Binder substitutions against DNA polymerase III subunit delta

The target is the delta subunit of DNA polymerase III from Romboutsia, possibly a single domain of it.

Target sequence: LTIQKRKIYTNKENKVTNEIIDQLSQKKVENDIFKLIDRIGQKNSSDAMKILNDMIYEGESVFGIFSMIARQFKVIMQVRQLQIQGHTSKGIAERLKLHPFVVGKALKQTKNFSDEVIIDILNSILESDFKIKNGLVRDTLSIEMLISKYCKKGN

The site is mostly helical and rich in lysine. It runs from target Y9 through V16, I20 and L24 to K27 and N31, and includes a second patch around H99, F101, K105 and K108. The binder is a 92-residue minibinder that meets it chiefly with its second and third helices.

Starting binder sequence: NERFEEIKARAKELEDIMELLPDVDDEDVDEVTHGLYQIDGLIQLYERAREELGDEDPAALEIILDVLSALLNGTVAFYEANVKPMAEAAAN

Here is the predicted structure of the unmutated complex.
């Protein structure tokens, strides 16, 4: 056992450490969502399910995953609208108060999803949330069905 | 802080290099840009923490710098191993 030195942090060192963990964890989860949405857009249900299962295994709730998917699709629509209006990638990031990395991901994702499909996905998420909260479907099945639906060609 | 300024300069240098690359959809390029995104988040955390803590807890600020250094070193190493050779081969 290599517990030869034990570091005891002050309250402020603990607070900073927790903030670091929170930020890195949040950005990792955000990136997992970007990858999940990419796989749905590519119609790659196998990889999409793997990413989903890994996120759940790592402790993300289905409600949390739904929320983050919805947020990203709303960003995709916002980014498309501003791009159509002639704004540059930098101008979009400034206007939406988003990091250039997030805007860059959303810009690439606009090619895979029309606004009509995004609205349908958002409505499906709302319906799933309602069904789960009323005990009509299990949460993991609900999100698996949603991913499968939108991985089919023609959506 | 001299260590922090060096970290920012190294991160900026890599960021500038990545901006010059062709806009290709590449997972290794994405890994580097995600690393830079994480680094920027911790740079902002350091700046807020320095403003709030001042000189009261230099050890707390040093924790952030340790993580920044590790993340930056890892991101640079990944770029050099996986992105730089590909970019140089494409230029030839």
């Amino acid at each position: 056992l290599t517990i030869q030195k034990r570091k005891i942090y002050t309250n402020k060192e603990n607070k900073v450490t927790n903030e670091i963990i929170d930020q890195l964890s949040q950005k990792k989860v955000e990136n997992d969502i970007f990858k999940l949405i990419d796989r749905i857009g590519q119609k790659n249900s196998s990889d999409a399910m793997k990413i989903l299962n890994d996120m759940i295994y790592e402790g993300e709730s289905v409600f949390g995953i739904f929320s983050m998917i919805a947020r990203q699709f709303k960003v995709i629509m916002q980014v498309r609208q501003l791009q159509i209006q002639g704004h540059t990638s930098k101008g979009i990031a400034e206007r939406l108060k988003l990091h250039p990395f997030v805007v860059g991901k959303a810009l690439k994702q606009t090619k895979n999803f029309s606004d009509e499909v995004i609205i349908d996905i958002l409505n499906s998420i709302l319906e799933s949330d309602f069904k789960i909260k009323n005990g009509l479907v299990r949460d993991t099945l609900s999100i698996e069905m949603l991913i499968s639906k939108y991985c089919k060609k023609g959506n | 802080n001299e260590r922090f300024e060096e970290i920012k300069a190294r991160a900026k240098e890599l960021e500038d290099i990545m901006e010059l690359l062709p806009d290709v959809d590449d997972e290794d390029v994405d890994e580097v840009t995600h690393g830079l995104y994480q680094i920027d988040g911790l740079i902002q955390l350091y700046e807020r923490a320095r403003e709030e803590l001042g000189d009261e807890d230099p050890a707390a600020l040093e924790i952030i710098l340790d993580v920044l250094s590790a993340l930056l070193n890892g991101t640079v190493a990944f770029y050099e191993a996986n992105v730089k050779p590909m970019a140089e081969a494409a230029a030839n």

All structures and outcomes here are model predictions, and none comes from an experiment. Each mutant is built on and compared with the incumbent, the best design so far.

The H34F mutant, set against the starting design, is a stronger predicted binder. In the binder's second helix, H34 hydrogen bonds to the backbone of target K27 and rests against N31 and F101. Phenylalanine gives up that bond but lies against all three residues, and binder R48 gains a salt bridge to target E19. A nonpolar ring probably suits the neighbouring aromatic ring and lysine stem. This mutant becomes the incumbent.

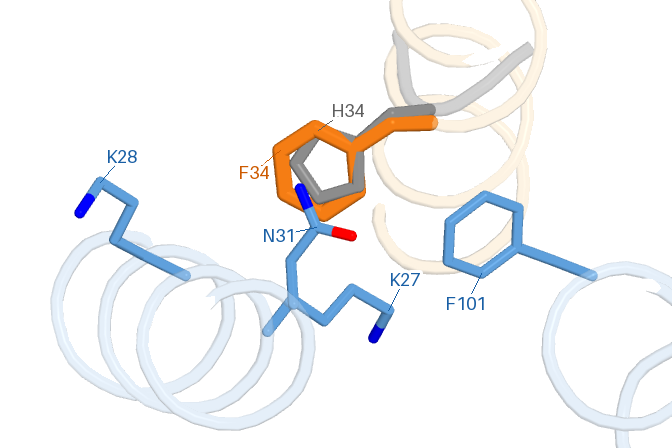
H34F beside target K27, K28, N31 and F101, with the old side chain in gray, the new one in orange and target residues in blue. In every panel, a dashed line is a polar contact in that particular model; the text counts only contacts that most of the models share.

The predicted binding outcome for F34I+Q38K+G41E is a large loss. In the incumbent, Q38 touches target L24 and the backbone of G41 hydrogen bonds to target Q23. The mutant has no reliable placement on the target. Losing the ring, adding a lysine near target lysines and crowding the glycine's position could each contribute.

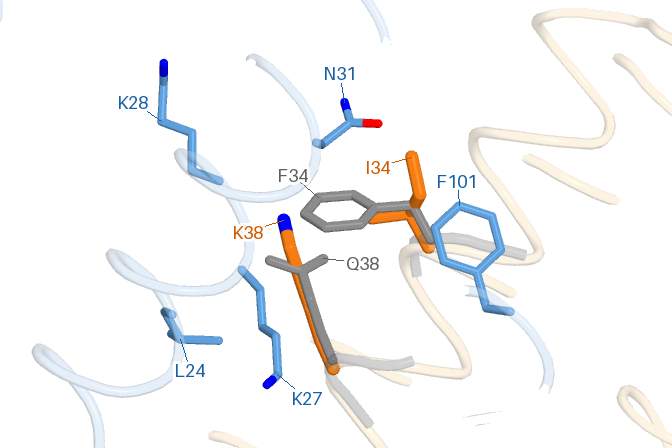
F34I and Q38K with target L24, K27, K28, N31 and F101.

By the model's reckoning, Y37F+R48E+I63H is a weaker binder than the incumbent. F37 stays against target K27, H99 and F101 but lacks the hydroxyl that bonded to target E30. E48 forfeits the salt bridge to target E19, and H63, in the third helix, trades target Y9 and E13 for a hydrogen bond to T17. The lost polar pairings may matter, but neither is isolated.

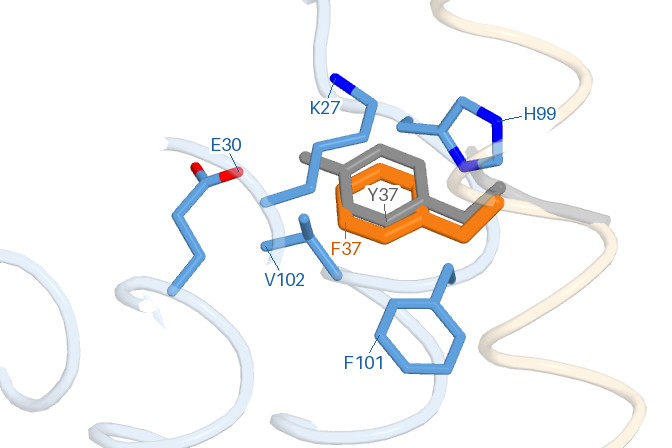
Y37F with target K27, E30, H99, F101 and V102.

The F34M+E52Q+A60N mutant, set against the incumbent, is a far weaker predicted binder. The binder shifts: M34 holds no lasting contact, N60 leaves target E13, and the previously free position 52 meets target F130, outside the site. A flexible methionine may replace the ring poorly, though the other substitutions could also drive the move.

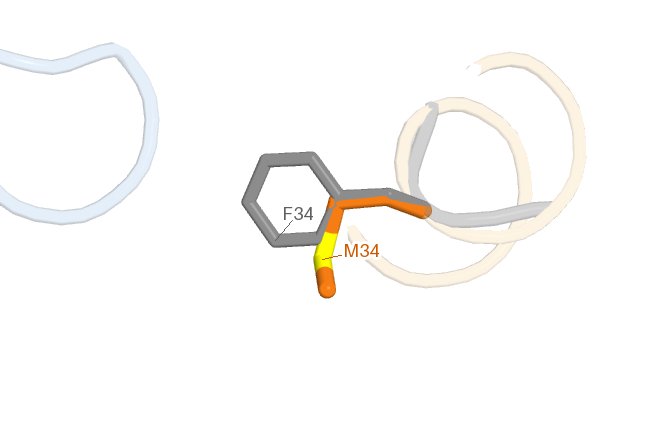
F34M, with the old binder laid onto the new pose and no target residue near enough to draw.

For F34D, the computed outcome is a large loss. The model cannot place the binder with confidence. This substitution stands alone, so position 34 is responsible. A short carboxylate presumably cannot cover target K27, N31 and F101 as the ring does, and is costly to shield from water even with lysines nearby.

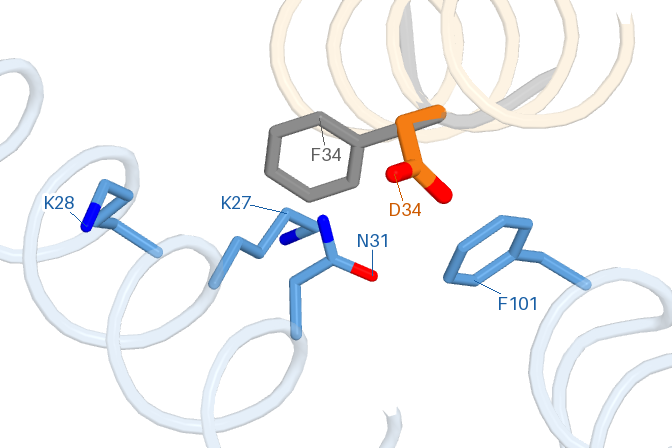
F34D laid onto the earlier design's pose, with target K27, K28, N31 and F101.

The model rates F34Y+Y37R+L45E a far weaker binder than the incumbent. Again no dependable pose emerges. Position 34 stays aromatic, but position 37 loses the ring that spans target K27 and F101, and a carboxylate replaces the leucine beside target I20 and the acidic E19. Tyrosine at 34 cannot be judged in this company.

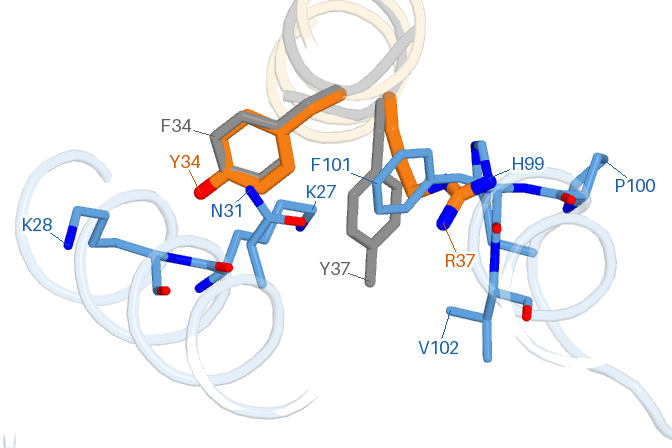
F34Y and Y37R laid onto the earlier design's pose, with target K27, K28, N31, H99, P100, F101 and V102.

Y37R alone, set against the incumbent, is a far weaker predicted binder. Tyrosine lies among target K27, H99 and F101 and hydrogen bonds to target E30. Arginine could in principle pair with that glutamate, but the binder adopts a different pose in which R37 has no stable partner. This substitution could by itself account for the previous loss.

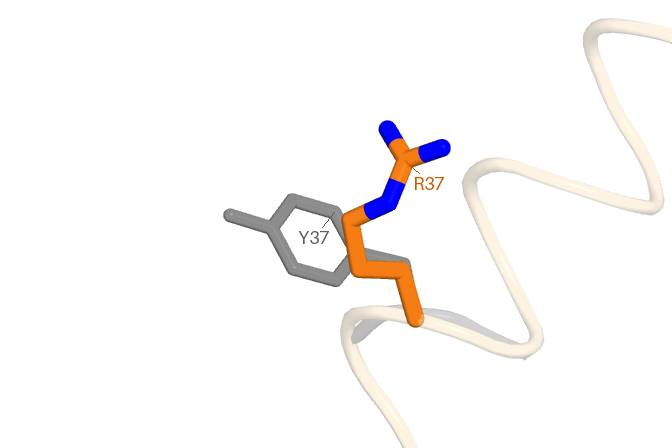
Y37R, with the old binder laid onto the new pose and no target residue near enough to draw.

The modelled outcome for F34V is a large loss. Valine still touches target N31 but no longer reaches K27 or F101. A new salt bridge from binder E27 to target K35 and a hydrogen bond from binder Q38 to the target L24 backbone do not compensate. Nonpolar character alone is apparently insufficient without the ring's reach.

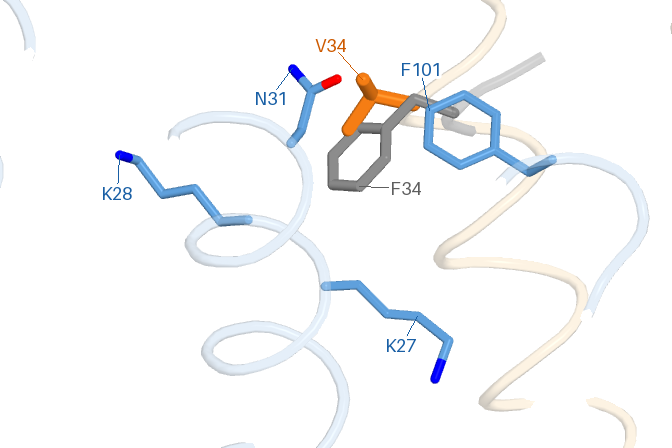
F34V with target K27, K28, N31 and F101.

By the model's reckoning, P22E+T33G+A49E is a stronger binder than the incumbent. In the second helix, A49 had no lasting contact, while E49 forms a salt bridge with target K15 and lies against V16, despite sitting near the acidic E19. E22, in a loop, grazes target S89 and K108, and G33 gives up most of threonine's contact with target F101. The new salt bridge is a plausible cause, but no mutant isolates it. All three substitutions join H34F in the new incumbent.

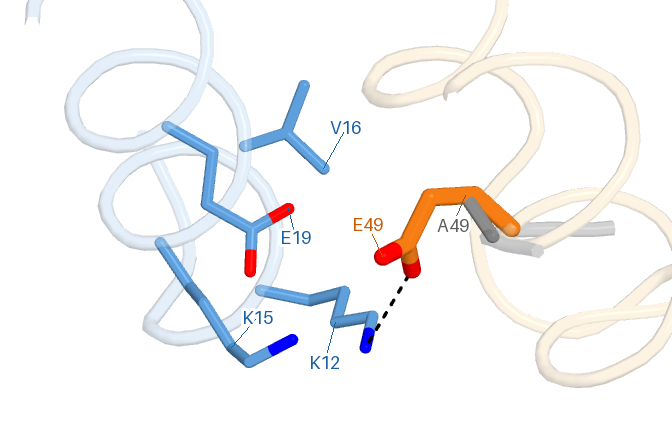
A49E with target K12, K15, V16 and E19.

The E22D+Y37V+I63V mutant, set against this incumbent, is a far weaker predicted binder. V37 retains target K27, H99 and F101 but loses V102 and the hydrogen bond to target E30, and binder F34 parts from F101. D22 only skims target K108, and V63 loses target Y9. The changes around position 37 suggest that the tyrosine also helps seat its aromatic neighbour.

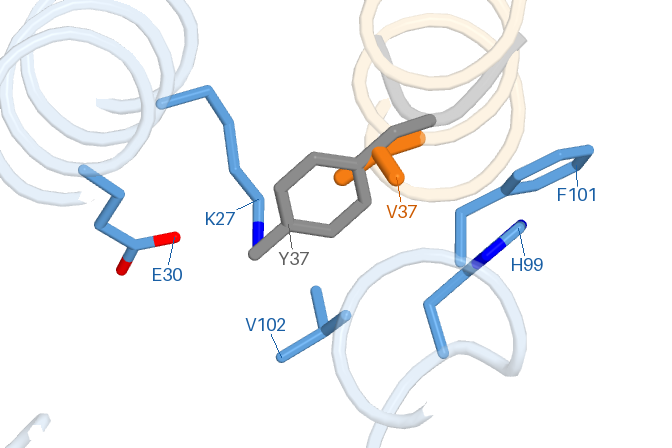
Y37V with target K27, E30, H99, F101 and V102.

The predicted outcome for F34R+A59K+I63M is a loss. R34 keeps target N31 and F101 but not K27. In the third helix, K59 only brushes target E13, with no salt bridge, and M63 keeps E13 but loses Y9. Arginine's long, flat-ended side chain may partly imitate a ring, which would fit a milder loss than with valine or aspartate.

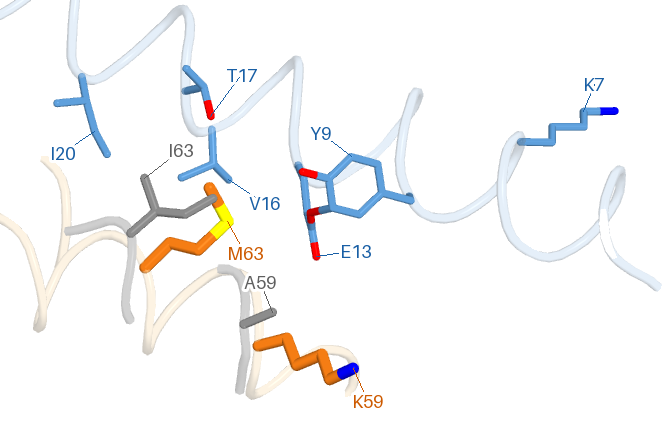
I63M and A59K with target K7, Y9, E13, V16, T17 and I20.

In the model, D30E+D57E+A60G is a far weaker binder than the incumbent. Binder E30 preserves the salt bridges to target K105 and K108, though it fits less snugly against K105 and remains near target D38. Loop residue E57 escapes the like charge of target E13, while G60 loses alanine's contact with E13. These modest changes do not explain so large a drop, although glycine may destabilize the third helix.

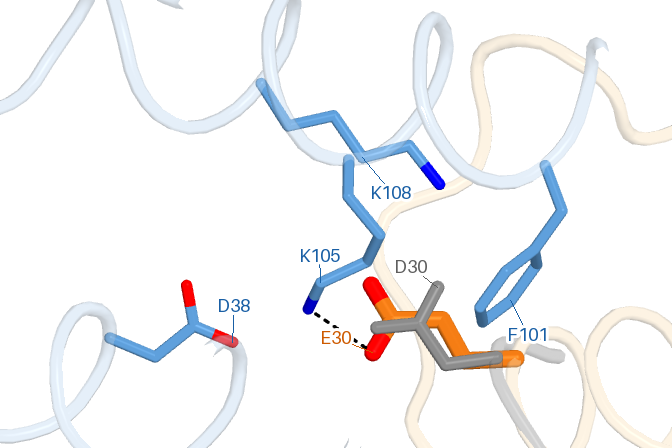
D30E with target D38, F101, K105 and K108.

The F34T+Q38R+G41Q mutant, set against the incumbent, is a far weaker predicted binder. T34 hydrogen bonds to target N31 but leaves K27 and F101. R38 keeps the contact with target L24, and Q41 settles against target K27. The resemblance to F34V points to the short side chain at 34, without clearing the other substitutions.

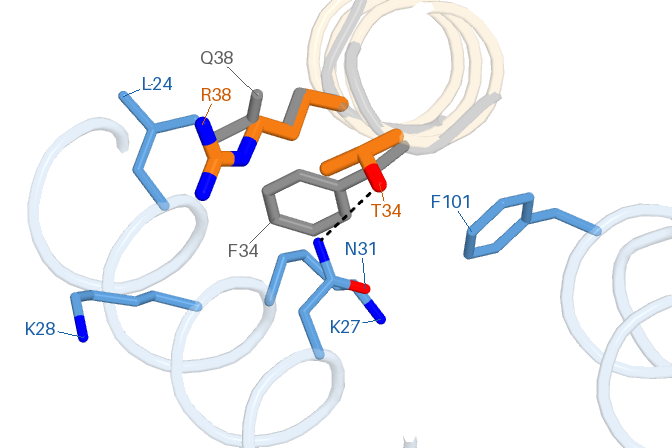
F34T and Q38R with target L24, K27, K28, N31 and F101.

The predicted outcome for I63V is a wash. Isoleucine rests against target Y9 and E13, whereas valine only grazes T17 and I20. Those isoleucine contacts seem dispensable, so the large loss with E22D+Y37V+I63V more likely comes from its other substitutions. The incumbent stays.

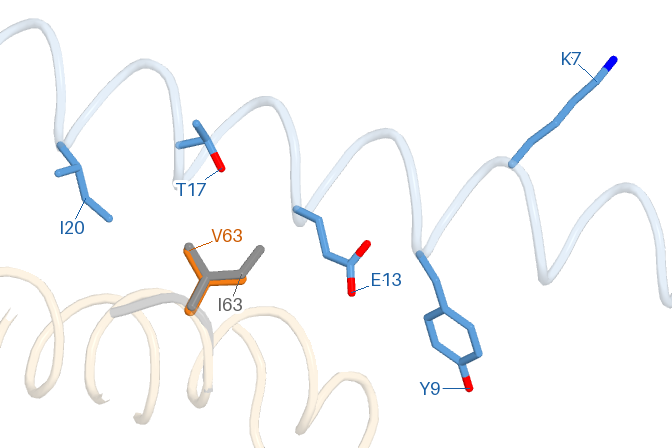
I63V with target K7, Y9, E13, T17 and I20.

By the model's reckoning, D40P is about as good a binder as the incumbent. Proline loses aspartate's hydrogen bond to target H99, while the backbone of binder L42 gains one to target Q23. Either the exchange balances or the H99 bond matters little. Proline usually strains a helix, yet no net cost shows here. D40 is retained.

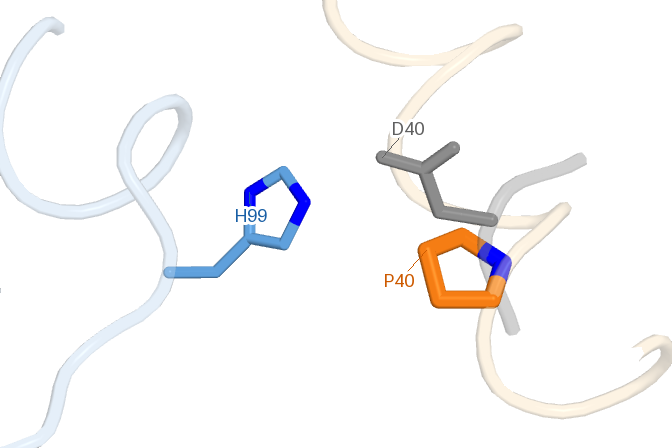
D40P with target H99.

The L45H mutant, set against the incumbent, is a roughly equivalent predicted binder. Histidine keeps leucine's contact with target E19 and adds hydrogen bonds to E19 and Q23. At this polar patch, the new bonds may only repay the cost of displacing water. L45 is retained.

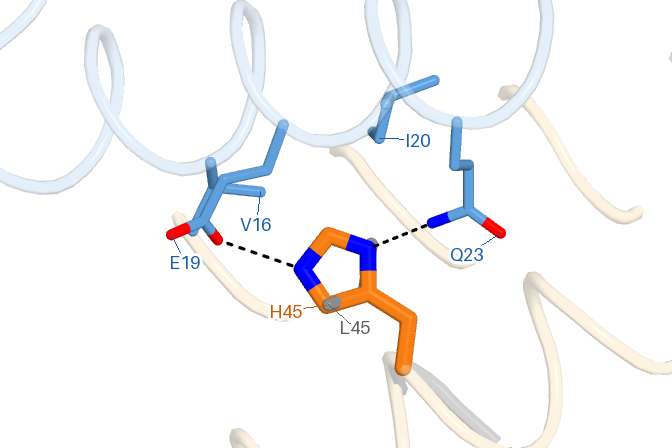
L45H with target V16, E19, I20 and Q23.

The best design overall is P22E+T33G+H34F+A49E. It is predicted to bind far better than the starting design, with a confidently modelled interface.

Final binder sequence: NERFEEIKARAKELEDIMELLEDVDDEDVDEVGFGLYQIDGLIQLYEREREELGDEDPAALEIILDVLSALLNGTVAFYEANVKPMAEAAAN

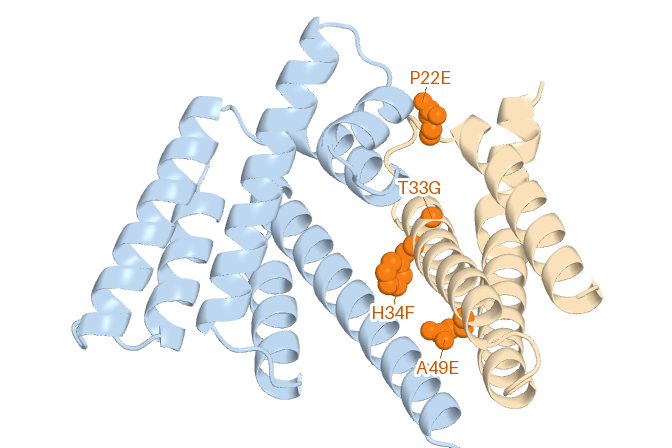
The final complex, with the target in pale blue, the binder in pale orange and side chains that differ from the start as orange spheres.

The predictions favor two aromatic residues at the heart of the binder's second helix. Position 34 does best with phenylalanine, spanning target K27, N31 and F101. Position 37 does best with tyrosine, lying among target K27, H99, F101 and V102 and hydrogen bonding to target E30. Valine or aspartate at 34 and arginine at 37 are each enough for a large predicted loss, and every combination that replaces F34 or Y37 also falls behind.

Around that pair, the favored design matches the target's charges: binder E27 with target R39, D30 with K105 and K108, D25 with K111, E49 with K15, E52 with K12, and R48 with E19. Binder L42, I64 and V67 cover target I20 and V16 with nonpolar side chains. None of these contacts is tested alone. Positions 40, 45 and 63 each tolerate the one substitution tried singly, without gain. The predictions therefore favor keeping both rings, matching the surrounding charges, and avoiding short or charged side chains at 34 and 37.